Client: The target is a CheW-like domain-containing protein from a Candidatus Parcubacteria bacterium, or possibly one domain of it: MPIKVYKFILFHLADELWAMPLLPASQFIACEAITLIPGAPKNVLGLVYHGGKIISLLDTSGILSVRAKRANSRTCLVFDYQGDYYGLEVDSGNNTVKSKKIFTDRKKKNFNKYIKINKNKVYILDIETLWQQVKIYD

The starting design is a 72-residue minibinder: NNEGMVVVFPEPLPKVPIILALFKHIERNAEDVKKDYKKEIEDKGLDPDTATLTMEDEGDHITITLRAKPKQ

Computed backbone of the complex, before any changes:
């Protein structure tokens, strides 16, 4: 039987390390020139123009119910999901990693999957759960 | 011809599903949008009480704007 290996891209938010499944076109960029969208859906901060693309910038700390540092220098984790570009506002980027095992934290209702890196829990930002929070196409 | 315009987004937007979806949300909350742009409308000599939110269709691209009449 083939051994399934999961790939993640890591980021820092609220003094914690997080993982997102590695998607096509995943990259970190500097968040500059954010065009705010008054009246936008909850958890959408605005638009970022980068490399000829329009990126919908998401309020990652609001989605995860954590406090961001909100520094002047901001990092966005950009990815393509279902044909649209999104950006997660994060504190900083980190490496990609592979993991053979995904664990479940039964004490949490949302974002309850994690991987282990050096015996530490690193929670996974599940893309489908994130999508339920954003509601752009609602 | 007597209307002025405040551009909500600085660049033309591609006419794609996510932008149309975002416009539906913006339109749904148009009164909040007008409040947020009140100073910009007034700085251009326009009357914010006459402002309307519109999507201008340029074919492949759109703009989202507030159009208003001059202050009289």
């Amino acid at each position: 039987m083939p051994i399934k290996v999961y790939k993640f891209i890591l980021f820092h938010l609220a003094d914690e390390l997080w993982a997102m499944p590695l998607l096509p076109a995943s990259q970190f960029i500097a968040c500059e020139a954010i065009t705010l969208i008054p009246g936008a859906p909850k958890n959408v901060l605005g638009l970022v123009y980068h490399g000829g693309k329009i990126i919908s910038l998401l309020d990652t700390s609001g989605i995860l119910s954590v406090r961001a540092k909100r520094a002047n220098s901001r990092t966005c984790l950009v990815f393509d999901y279902q044909g649209d570009y999104y950006g997660l506002e994060v504190d900083s980027g980190n490496n990609t990693v592979k993991s053979k095992k995904i664990f479940t934290d039964r004490k949490k209702k949302n974002f309850n999957k994690y991987i282990k890196i050096n015996k530490n829990k690193v929670y996974i930002l599940d893309i489908e759960t994130l999508w339920q929070q954003v509601k752009i196409y609602d | 011809n007597n209307e002025g315009m405040v551009v909500v987004f600085p660049e033309p937007l591609p006419k794609v599903p996510i932008i149309l979806a975002l416009f539906k949300h913006i339109e749904r909350n148009a009164e909040d949008v007008k409040k947020d742009y009140k100073k910009e409308i007034e700085d251009k000599g326009l009357d914010p009480d006459t402002a309307t939110l519109t999507m201008e269709d340029e074919g492949d691209h759109i703009t989202i704007t507030l159009r208003a009449k001059p202050k009289q």

What does the site look like?

Consultant: It is largely hydrophobic. The binder's first strand lies against target T35, I37, L47 and Y49. Its first helix covers the target loop from I37 to P41 and the tail around I136 and Y137, and also reaches D84 and Y86. Every structure here, and every gain, loss or unchanged result, is a computational estimate rather than a measurement. Each round makes swaps in the parent sequence, meaning the best binder so far.

Client: The first round is E11→K/F23→L. Strand residue E11 rests on target Y49, while F23, in the helix, has no steady target contact. What happens?

Consultant: The pair is predicted to be very damaging, so the starting design stays. No reliable pose emerges, which leaves no contacts to explain why.

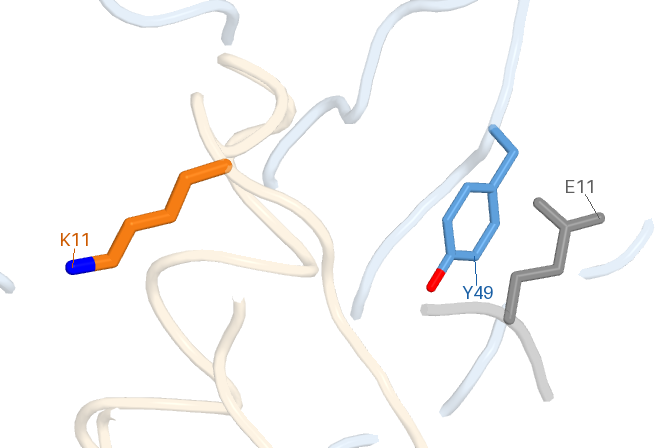
E11→K near target Y49, overlaid on the parent's pose, with the old side chain gray, the new one orange and target residues blue. Here and below, any dashes link polar atoms that lie close in one sampled model; a bond that most other predictions lack is treated as absent in the text.

Client: What about L13→Y/I19→V/F23→L? L13, on the strand, grazes target L47, Y49 and I54, and helix residue I19 grazes L47 and I54.

Consultant: This ranks better and becomes the parent sequence. Y13 lies against target T35, L36 and I37 and hydrogen-bonds to the L36 backbone. V19 settles on target L47, and L23 brushes I37. Binder F9 loses target T35 and I37, while P12 gains a backbone hydrogen bond to target Y49. Tyrosine plausibly suits this spot by combining a packing ring with a hydroxyl, though no swap is isolated.

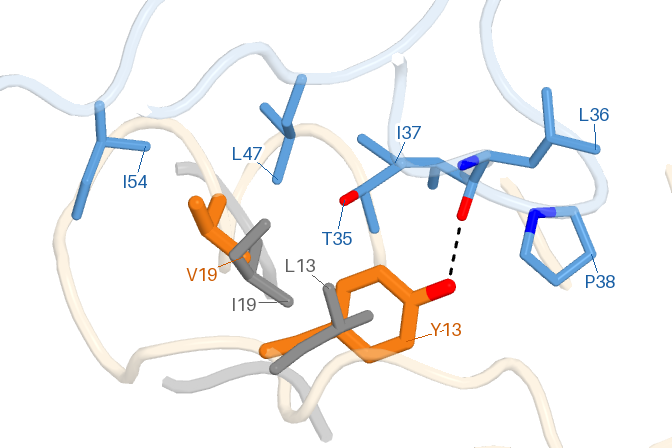
L13→Y/I19→V with target T35, L36, I37 and L47, the old binder overlaid on the new pose.

Client: Next is V19→N/A21→I/L23→F. V19 sits on target L47, A21 on I136 and Y137, and L23 just reaches I37.

Consultant: Predicted affinity falls sharply, and the binder has no dependable placement. Asparagine may be too polar for target L47, or isoleucine too bulky against the tail.

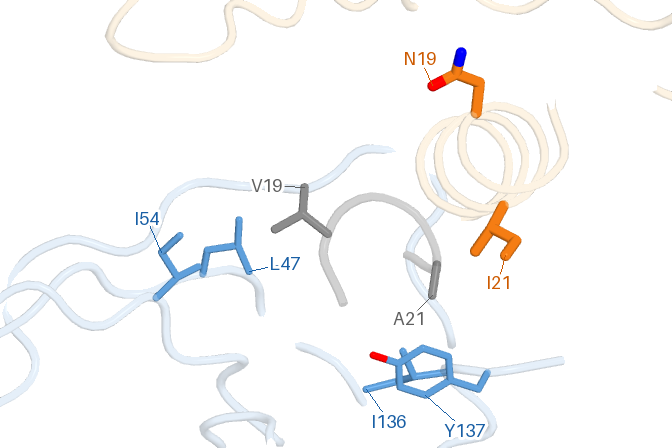
V19→N/A21→I near target L47, I136 and Y137, overlaid on the parent's pose.

Client: And P14→V/R28→S/N29→T? Loop residue P14 rests on target Y49 and I54. In the helix, R28 forms a salt bridge with target D138, and N29 hydrogen-bonds to the G39 backbone.

Consultant: The predicted effect is strongly negative, with no trustworthy pose. The swaps remove a rigid ring, a positive charge and an amide together, and any of those losses could matter.

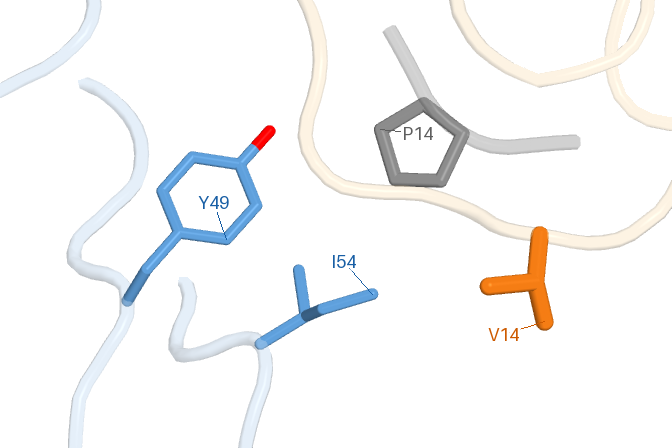
P14→V near target Y49 and I54, overlaid on the parent's pose.

Client: Then P17→S/L22→A/N29→D, all in the helix. P17 skims target Y137, L22 nestles among I37, P41, V44 and I136, and N29 holds G39.

Consultant: By the model, this is far less likely to bind, and its position is uncertain. Alanine probably leaves that hydrophobic hollow underfilled. Aspartate also cannot donate a hydrogen bond as asparagine can.

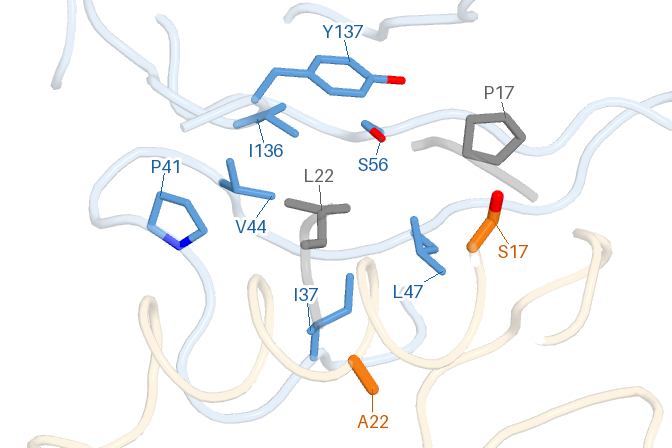
P17→S/L22→A near target I37, P41, V44, I136 and Y137, overlaid on the parent's pose.

Client: How does V19→T/R28→A fare? Those residues contact target L47 and D138, respectively.

Consultant: It ranks far worse and yields no convincing complex. Threonine keeps valine's shape but brings a hydroxyl to a greasy spot, while alanine cannot form the salt bridge. Either could be responsible.

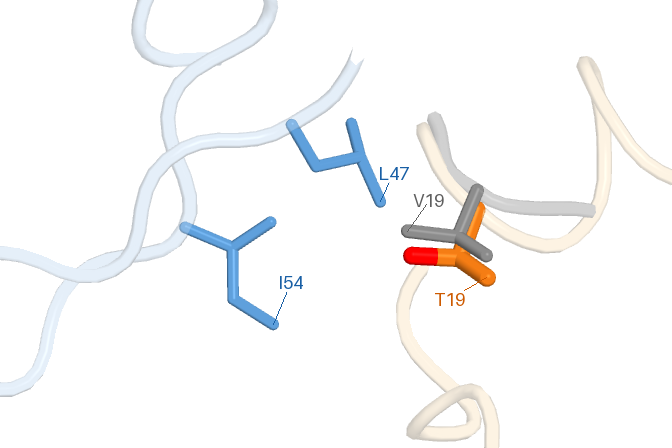
V19→T with target L47 and I54.

Client: What of E11→D/P14→G? E11 now leans on target T35, and P14 on Y49 and I54.

Consultant: These swaps are predicted to be severely damaging, with no clear docking arrangement. Glycine offers no side chain for packing and probably loosens the loop.

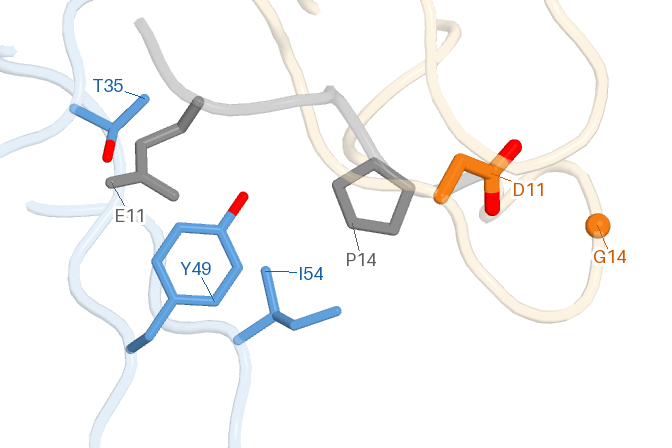
E11→D/P14→G near target T35, Y49 and I54, overlaid on the parent's pose.

Client: And E11→D/P14→Q, replacing the same residues at those same contacts?

Consultant: Predicted affinity again falls a long way. D11 has no steady contact, Q14 only grazes target I54, and binder P12 loses its hydrogen bond to target Y49. Proline may both pack and shape this loop, but both variants also carry D11, which could share the blame.

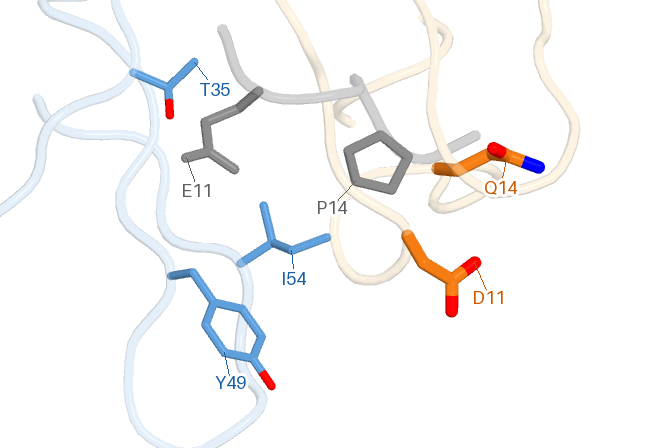
E11→D/P14→Q with target T35, Y49 and I54.

Client: Now E11→K/I26→S. E11 touches target T35, and I26, in the helix, lies against target P38.

Consultant: The predicted effect is positive, making this the parent sequence. K11 lies along target T35 and Y49, and S26 hydrogen-bonds to the P38 backbone. A small polar side chain may suit the exposed backbone of that loop, though the swaps share the credit. K11 also featured in the first round, so its effect seems to depend on the surrounding sequence.

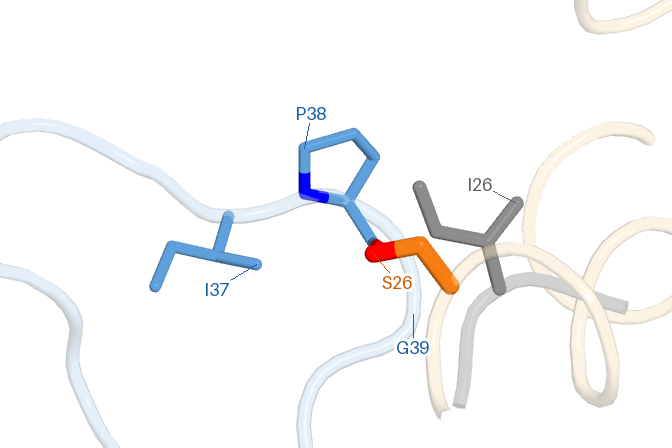
I26→S with target I37, P38 and G39.

Client: What about M5→Q/S26→L? M5 is in a loop with no steady target contact, and S26 makes that bond to target P38.

Consultant: The model finds it much less likely to bind and cannot place it reliably. Leucine gives up the hydroxyl and may crowd the target loop. Isoleucine was accommodated here earlier, however, and Q5 may contribute.

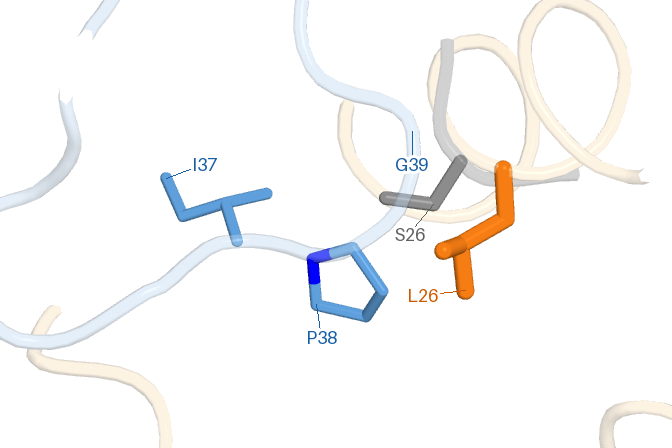
S26→L near target I37, P38 and G39, overlaid on the parent's pose.

Client: Next, P17→K/A21→V. P17 lightly touches target Y137, and A21 sits against I136 and Y137.

Consultant: This ranks much worse, without a credible pose. As with isoleucine, a branched side chain at 21 may not fit against the target's tail. Losing proline near the start of the helix could also matter.

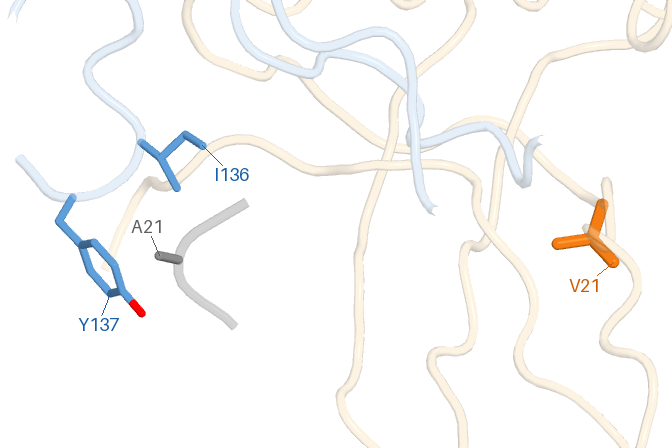
A21→V near target I136 and Y137, overlaid on the parent's pose.

Client: And F9→G/I64→F? F9, on the first strand, and I64, on the third, both touch target P38.

Consultant: The pair is predicted to be tolerated, ranking about the same, and the parent sequence stays. G9 loses the contact, while F64 keeps it and binder Y37 joins in. Neighbouring rings may make up for the missing one.

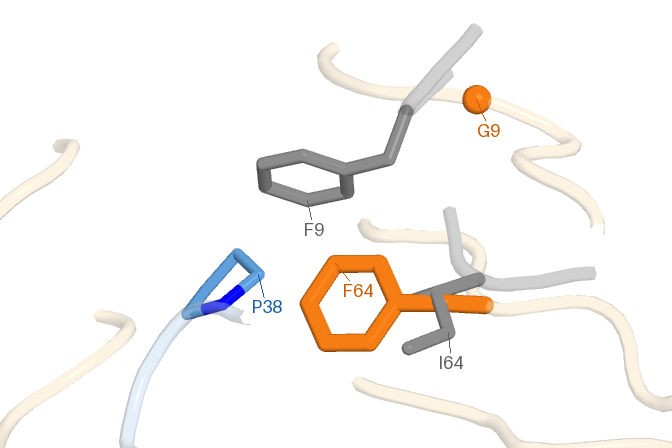
F9→G/I64→F with target P38.

Client: Then V7→P/D36→E. Neither V7, on the first strand, nor D36, in the helix, has a steady target contact.

Consultant: This is predicted to be advantageous, and both swaps enter the parent sequence. P7 remains off the interface, the longer E36 brushes target P38 and G39, and binder K11 gains contact with P38. Such small contact changes don't really explain the gain.

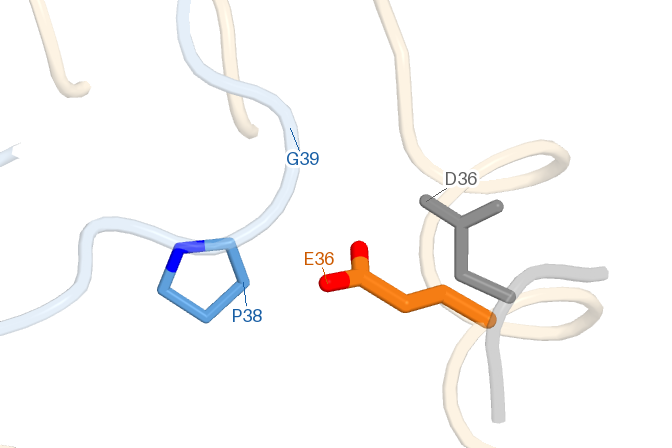
D36→E with target P38 and G39.

Client: What about I18→W/V19→I/L23→F? Helix residue I18 packs against target D84, Y86, I136 and Y137, with a backbone hydrogen bond to Y137. V19 rests on target L47, and L23 grazes I37.

Consultant: Predicted affinity falls steeply, and the binder shifts. W18 moves over to target I37, A40, P41 and V44, keeps I136 and hydrogen-bonds to S56. I19 meets target I37, F23 brushes P38, and binder A21 loses target I136. Tryptophan may be too large for the original niche, and its new contacts apparently don't compensate.

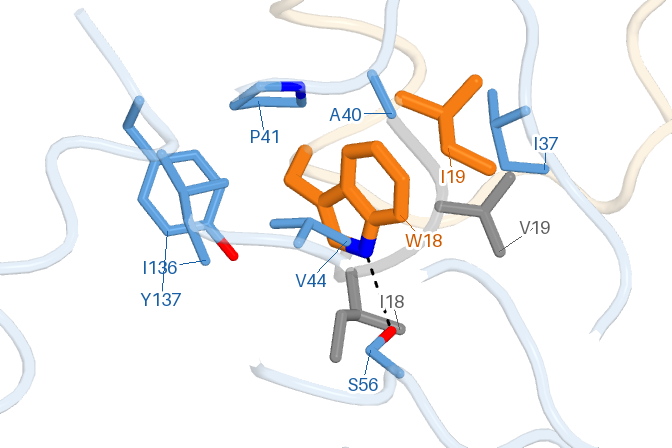
I18→W/V19→I with target I37, P41, V44, S56 and I136, the old binder overlaid on the new pose.

Client: How about P14→N/A21→V/N29→L? P14 covers target Y49 and I54, A21 meets I136 and Y137, and N29 bonds to G39.

Consultant: The predicted effect is heavily negative, with no settled pose. Leucine cannot hydrogen-bond to the target backbone through its side chain, but the other two swaps are equally suspect.

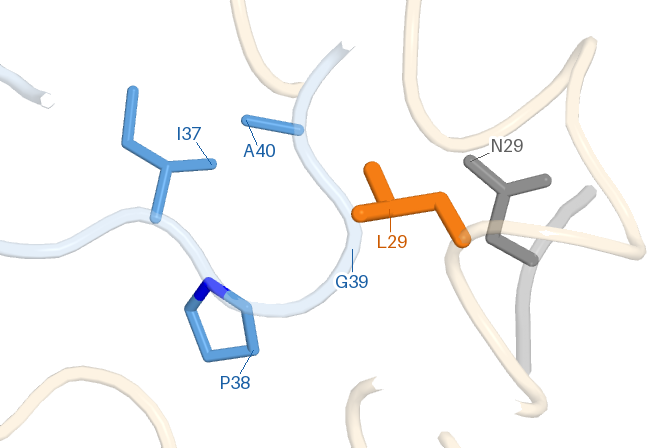
N29→L near target P38, G39 and A40, overlaid on the parent's pose.

Client: And I18→L/R28→F/E36→P? I18 occupies its niche between target Y86 and the tail, R28 pairs with D138, and E36 skims P38 and G39.

Consultant: It ranks far worse. L18 retains only target I136, F28 lies on P38 without a salt bridge, and P36 has no steady contact. Binder N29 also loses target G39. Leucine's different branching may fit poorly, and proline may distort the helix.

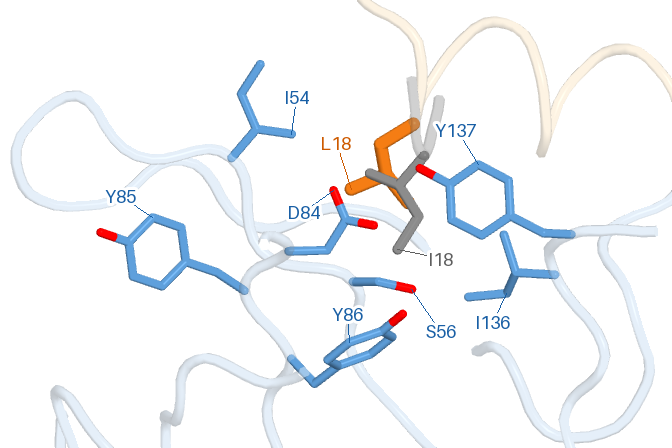
I18→L with target D84, Y86, I136 and Y137.

Client: Which design is best overall?

Consultant: The one carrying V7→P/E11→K/L13→Y/I19→V/F23→L/I26→S/D36→E. It ranks far better than the start and has a confidently predicted interface: NNEGMVPVFPKPYPKVPIVLALLKHSERNAEDVKKEYKKEIEDKGLDPDTATLTMEDEGDHITITLRAKPKQ

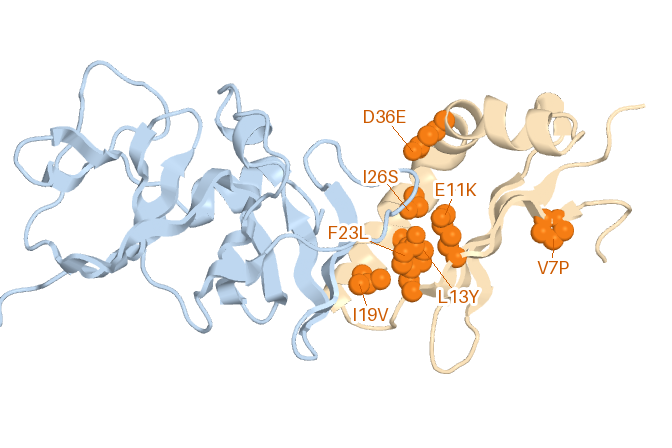
The whole final complex, target pale blue and binder pale orange, with side chains that differ from the start as orange spheres.

Client: So what does this target want from a binder?

Consultant: The predictions favor a snug hydrophobic centre: binder I18 against target Y86 and the tail, V19 on L47, a small A21 against I136 and Y137, and L22 in the hollow beside P41. Binder P14 covers target Y49 and I54.

Around that centre, they favor hydrogen bonds to the target backbone: binder Y13 to L36, S26 to P38, N29 to G39, and H25, which was never varied, to K135 and I136. Binder R28 supplies a positive charge for target D138. Coverage of target P38 seems more flexible.

The predictions disfavor variants with tryptophan or leucine at 18, polar residues at 19, branching at 21, alanine at 22 or leucine at 26, and those replacing P14, P17, R28 or N29. Because the swaps always came in groups, each of these preferences remains an inference.